The target is a virulence factor domain-containing protein, or possibly one domain of it, and the binder is a nanobody. The site spans helices, strands and loops, mixing exposed hydrophobic side chains with charged ones.

Target sequence: MINIKIMYWKEIPVQILVEDSCIKRSVELDQRFQQAVDSIAMFDGSMGTDAYLDGWQWIESKSNMTLEIAIDKLTKYYNEGVPDNFVSNIRDQIKNGSRNESPGSIEKWINHDKPI

Starting nanobody: QVQLVESGGGVVQPGRSLRLSCAASGSIESFFLMGWYRQAPGKQRELVASIFRGYGYKNYADSVKGRFTISRDNSKNTMYLQMNSLKPEDTAVYYCYALDPFGSDNPPDGRVGYWGQGTQVTVSS

The predicted pose of the binder on its target:
Amino acid sequence: MINIKIMYWKEIPVQILVEDSCIKRSVELDQRFQQAVDSIAMFDGSMGTDAYLDGWQWIESKSNMTLEIAIDKLTKYYNEGVPDNFVSNIRDQIKNGSRNESPGSIEKWINHDKPI
Amino acid sequence: QVQLVESGGGVVQPGRSLRLSCAASGSIESFFLMGWYRQAPGKQRELVASIFRGYGYKNYADSVKGRFTISRDNSKNTMYLQMNSLKPEDTAVYYCYALDPFGSDNPPDGRVGYWGQGTQVTVSS
Repeated sequence: MINIKIMYWKEIPVQILVEDSCIKRSVELDQRFQQAVDSIAMFDGSMGTDAYLDGWQWIESKSNMTLEIAIDKLTKYYNEGVPDNFVSNIRDQIKNGSRNESPGSIEKWINHDKPI
Repeated sequence: QVQLVESGGGVVQPGRSLRLSCAASGSIESFFLMGWYRQAPGKQRELVASIFRGYGYKNYADSVKGRFTISRDNSKNTMYLQMNSLKPEDTAVYYCYALDPFGSDNPPDGRVGYWGQGTQVTVSS
């Protein structure tokens, strides 16, 4: 049994953390996710305010996968599954008032089941 | 918990340089985001620079781009802000910030992160 934490800024995932009683491992998602946080925070007016800091959170779950399998499946899920245009999609949602800032909201754009 | 201590502030003339340090009481290797904020008297706190752990992605406020450089040294558990070509409008208390996803649960104010006590930078002729 491992603990899995996914670090988000609002709806944007950035990092996968896995741990058991002995070890912790972390893997950052592709650089485009960190860049997306910067871009959206500038666009929605959060950058440089407390709203930017307030947007960081992690979502915890548990799994029977091995630590290595969980990292592999989750990184592929996000890195390969999140569309290249997801930043533009978020901007469009902000413009039309339909943005869902909650962790997990952009996963509807991924055409595969979440491994956890 | 983790304590962050800023140092390197002071009084300097315009055009000069300062280097701020933010020393952590423990390893900073787990901090996936670190950064510098500043607050001038009567103004709201603003982001100056931030740095992500893995790819080292850096973000700067427009007012400091090209003049300030953020870096981190995991072997010394320290983050730095190199401030070149200082201007009077850079006068502020500078705070370091760190986000540690493996740290204790949310701080008392509900945020995930740690703040330093601040160091004063004064740019005056």

Numbering runs sequentially along each chain, with no antibody scheme. All structures and binding effects here come from prediction rather than measurement.

At the outset, binder F32, L33, F52 and L99 gather around target W56. CDR2 faces the target's Q34 helix, CDR3 reaches its strands, and the framework meets target M47, D50 and L53. Each variant is compared with the parent sequence, the best design so far.

What happens with Y55R in CDR2 and F102Y in CDR3? Computed binding stays about level. Binder Y55 rested on target D30 and Q31, whereas arginine only brushes E28 and Q31. Tyrosine at 102 keeps target L17 and K24 but lets go of S26. The parent sequence stays.

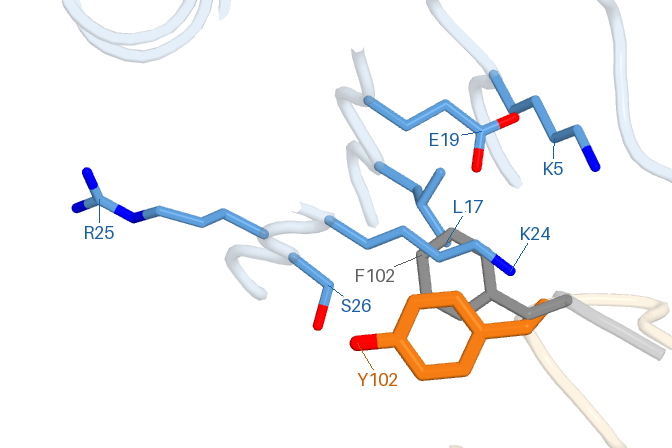
F102Y near target L17, K24 and S26, with the old side chain gray, the new one orange and target residues blue. In every panel, a dashed line is a polar contact in that particular model; the text follows the consensus of the predictions, so the two can differ.

How does CDR2 take G54S with Y57N? The variant ranks higher and becomes the parent sequence. Binder G54 hydrogen-bonded to target E28 through its backbone, and serine also bonds to E28. Asparagine trades the tyrosine's packing on target Q34, Q35 and D38 for hydrogen bonds to Q31 and Q34. Small polar groups may suit this polar surface, though neither substitution is tested alone.

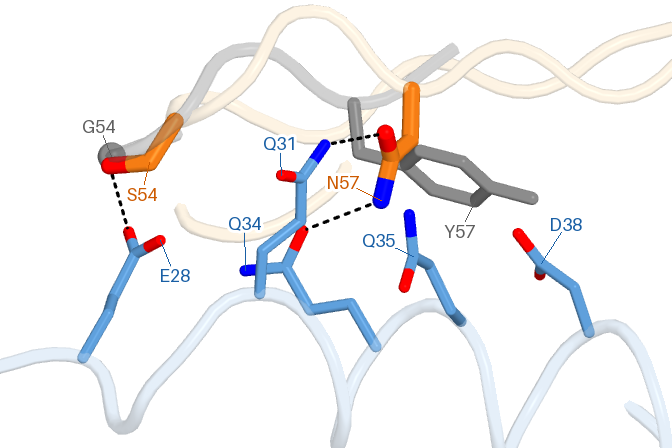
Y57N and G54S beside target E28, Q31 and Q34.

What about F32Y, R53K, Y55S and G103L, spread over all three CDRs? This variant is far less likely to bind, by the model, and has no reliable placement. In the parent sequence, binder F32 lay against target V14, Q15, E28 and W56, R53 paired with E28, and Y55 covered D30, Q31 and Q34. G103 had no lasting contact. We cannot single out a cause, and all four are dropped.

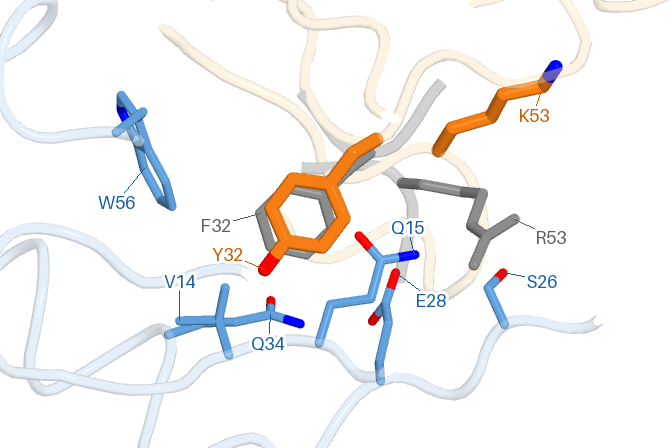
F32Y and R53K among target V14, Q15, E28 and W56.

Suppose the substitutions are F32Q, L33D, F52M and Y55W? Computed binding goes down, and the pose is again uncertain. Binder F32, L33 and F52 all touched target W56, while Y55 hydrogen-bonded to the L29 backbone. Bringing an amide and a charge into the greasy cluster around that tryptophan is a plausible cost, but four changes obscure the cause. None is kept.

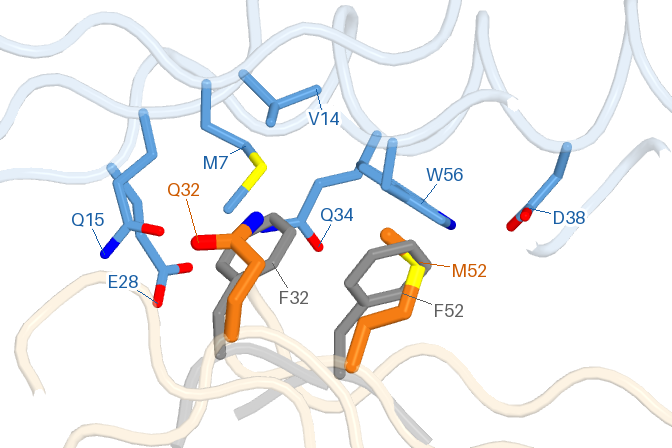
F32Q and F52M near target Q34 and W56, with the variant laid onto the earlier design's pose.

Where do F52W, Y55R and G113I take us? Together they are predicted to stabilize the complex, and all are kept. Tryptophan retains the phenylalanine's contacts with target Q34 and W56, adds V37 and D38, and hydrogen-bonds to D38, something phenylalanine's ring cannot do. In CDR3, isoleucine reaches target L53 where glycine had no steady partner. Arginine merely grazes target Q31, so the added packing at 52 and 113 seems the likelier source of the gain.

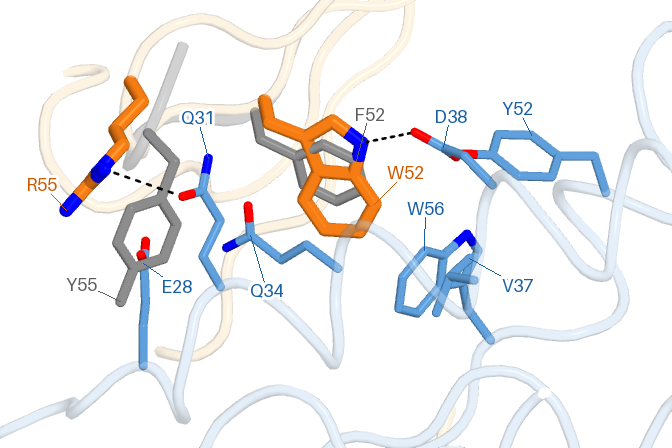
F52W and Y55R with target Q31, Q34, V37, D38 and W56.

What does P101K do in CDR3? It is predicted to diminish binding sharply. Proline sat against target Q15 and W58, whereas lysine offers only a backbone hydrogen bond to Q15, and binder F102 loses target S26. Proline's rigid ring may be shaping this version of the loop, and it stays.

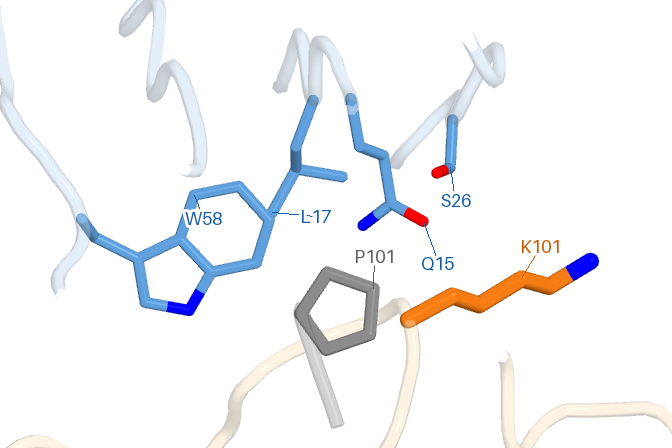
P101K near target Q15, S26 and W58.

And next door, F102N? The variant ranks lower and is set aside. Phenylalanine lay across target L17, K24 and S26, but the smaller asparagine only skims K5, L17 and K24. Binder P101 also loses target Q15 and W58, suggesting that this loop gives up packing with nothing in return.

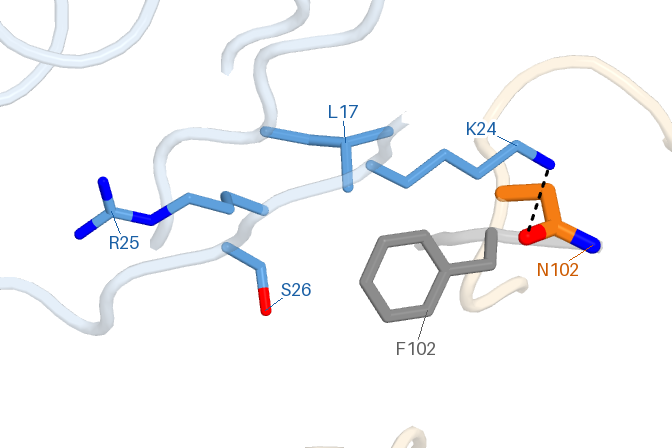
F102N near target L17, K24 and S26.

What follows from F32L in CDR1? Computed binding goes up, giving a new parent sequence. Phenylalanine touched target M7, Q15 and W56, while leucine touches just E28. CDR3 rearranges too: binder P101 moves onto target M7, and F102 gains K5 and M7 while leaving K24. The smaller side chain may let the loops settle differently, since its own contacts do not explain the gain.

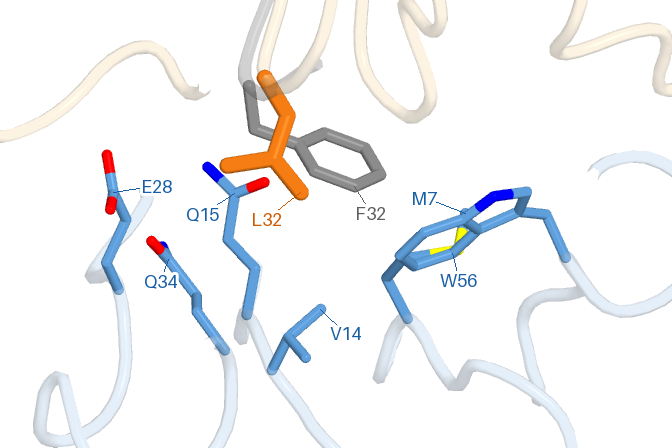
F32L among target M7, Q15, E28 and W56.

How does P101K fare with L32 in place? It is predicted to destabilize the complex. Proline's contact with target M7 gives way to a backbone hydrogen bond to Q15, and binder F102 loses target K5. Binder V112 and I113 gain target W56, apparently too little to compensate. The parent sequence keeps proline.

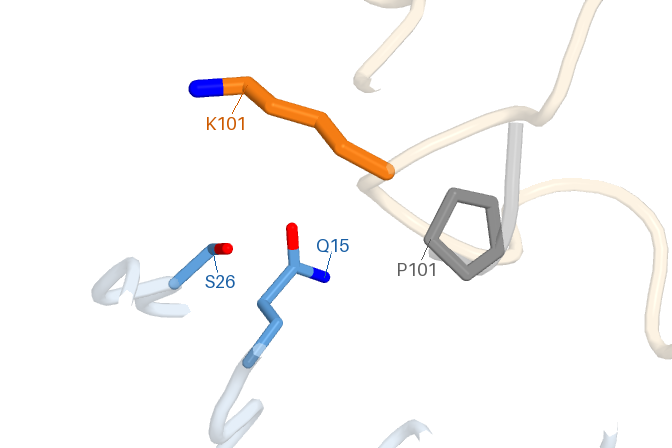
P101K near target Q15 and S26, with the old binder laid onto the new pose.

What about K58T in CDR2? The variant is less likely to bind, by the model, so lysine remains. Neither side chain holds a steady contact with the target. Elsewhere, binder Y37, P101 and F102 lose target T49, M7 and K5 respectively, while F102 regains K24. Any effect is presumably indirect.

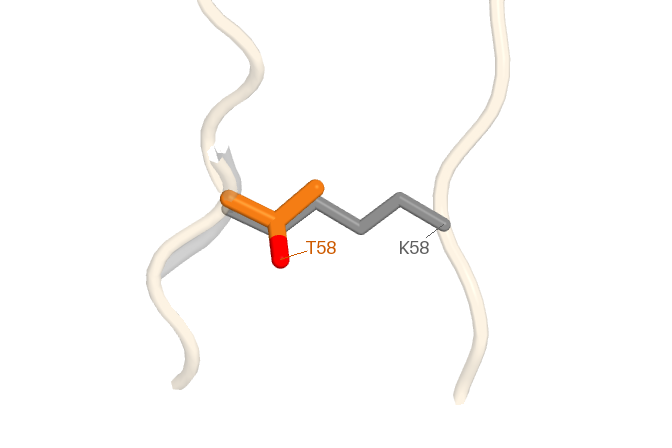
K58T, with no target residue close enough to be drawn.

And if K58T comes with F102Y and G103D? This combination ranks lower and is discarded. Binder F102 spanned target K5, M7 and Q15 through L17. Tyrosine covers only L17 and S26, adding a backbone hydrogen bond to K24. Aspartate scarcely reaches target K24, and threonine still has no partner. K58T was unfavorable alone, so the CDR3 pair need not be responsible.

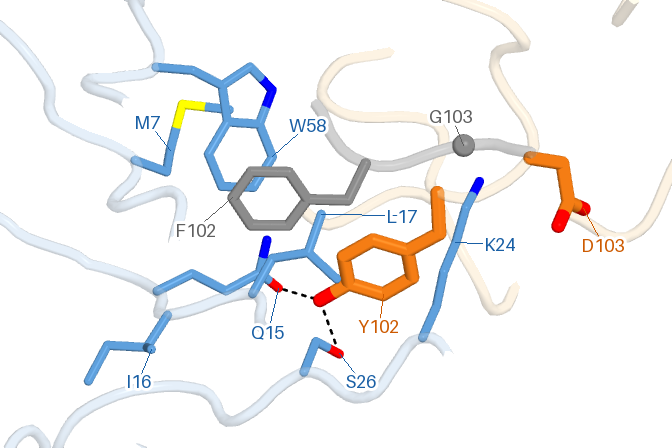
F102Y and G103D near target M7, L17, K24 and S26.

What if F102Y and G103D come instead with R53V and P101K? The set is predicted to boost binding and becomes the parent sequence. Valine gives up binder R53's salt bridge to target E28, but binder K101 and R55 now both pair with that glutamate. Binder Y102 lies on target K24 and S26, while D103 touches W58 and forms a salt bridge with K5. Perhaps removing R53 frees E28 for the lysine, which found no such partner before, but the four substitutions share the result.

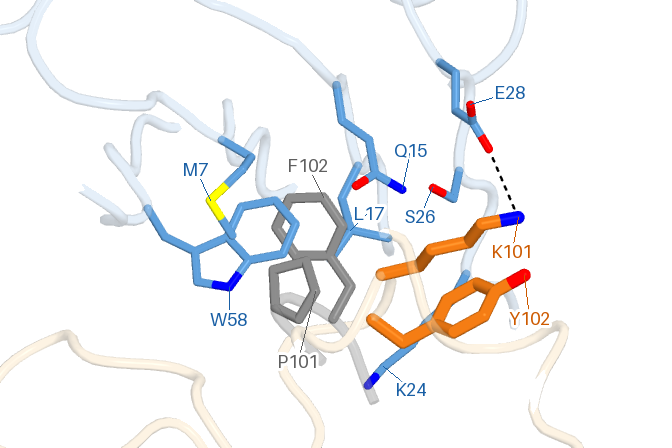
F102Y and P101K near target Q15, K24, S26 and E28.

What does K101V make of this arrangement? The variant ranks about the same, so lysine stays. Valine keeps target Q15 and exchanges the E28 salt bridge for a backbone hydrogen bond to S26. Binder S104 takes over from D103 at target K5. The loop seems able to compensate for the missing charge.

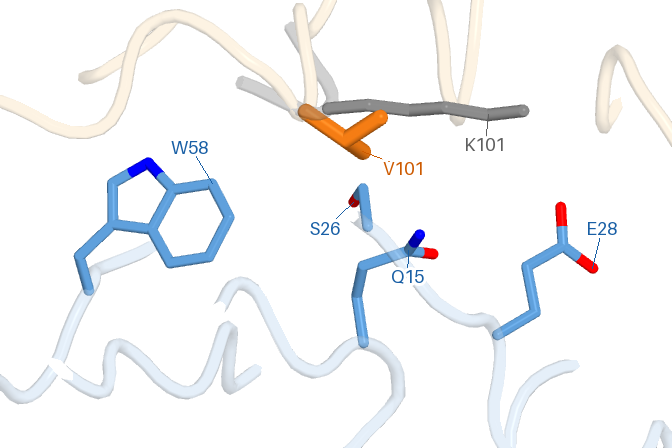
K101V with target Q15, S26 and E28.

How about Y102D? The variant is more likely to bind, by the model, and is carried forward. Aspartate still touches target K24 but loses the backbone hydrogen bond and the S26 contact. Meanwhile, framework Q44 gains target T49 and D50. A negative charge near the lysine may help, although no salt bridge appears. The earlier asparagine was neutral and sat in a different loop sequence, which may account for the contrast.

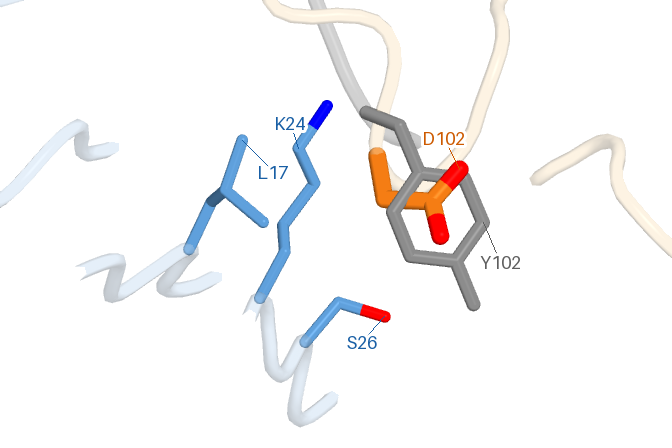
Y102D near target L17, K24 and S26.

What comes of W52N with D100S? Computed binding falls steeply, leaving no dependable pose, and both are dropped. Binder W52 bridged target Q34, V37, D38 and W56, whereas D100 in CDR3 only grazed W58. Losing the large ring is the likelier cause, though the pair is not separated.

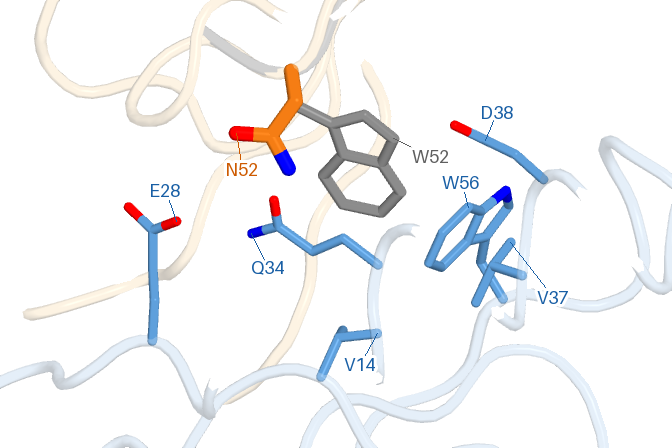
W52N near target Q34, V37, D38 and W56, with the variant laid onto the earlier design's pose.

What does V112S do in CDR3? It is predicted to diminish binding, and valine is retained. Valine nestled against target W56 and W58, while serine makes only a hydrogen bond to W58. That bond probably cannot replace nonpolar contact with two tryptophans.

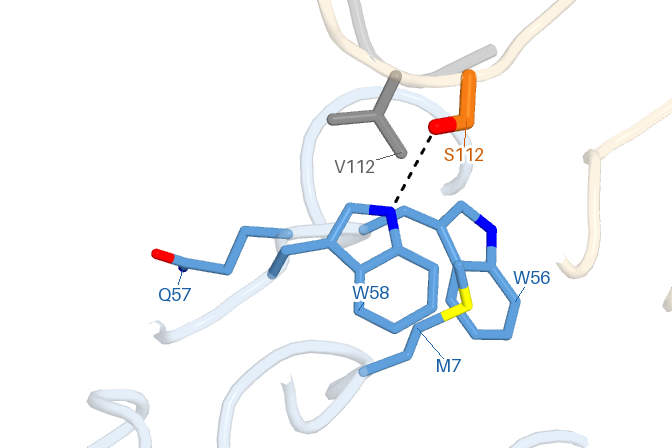
V112S beside target W56 and W58.

The best design is therefore the variant that introduced Y102D. It ranks far higher than the start, has a confidently predicted interface, and carries F32L, F52W, R53V, G54S, Y55R, Y57N, P101K, F102D, G103D and G113I.

Final nanobody: QVQLVESGGGVVQPGRSLRLSCAASGSIESFLLMGWYRQAPGKQRELVASIWVSRGNKNYADSVKGRFTISRDNSKNTMYLQMNSLKPEDTAVYYCYALDKDDSDNPPDGRVIYWGQGTQVTVSS

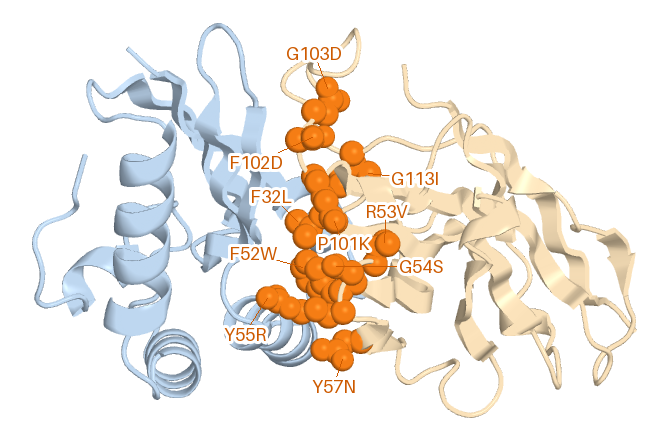
The final complex, with the target pale blue, the binder pale orange and side chains that differ from the start as orange spheres.

So what does this target want? The predictions favor hydrophobic cover for its W56, supplied by binder L33, W52, L99, V112 and I113, with tryptophan at 52 also hydrogen-bonding to target D38 and leucine preferred over phenylalanine at 32. Around that core they favor polar and charged partners: binder S54, R55 and K101 at target E28, N57 at target Q31, and D102 near target K24. The framework contributes too, with binder R45 pairing with target D50 and D54, and Y37 and Y97 resting on target L53.

The predictions discourage serine at binder 112, threonine at 58, and combinations that make the residues around target W56 small or polar. Positions 101 and 102 depend on their surroundings: lysine at 101 is disfavored on its own yet belongs to a favorable set, so these positions are best judged together with their neighbors.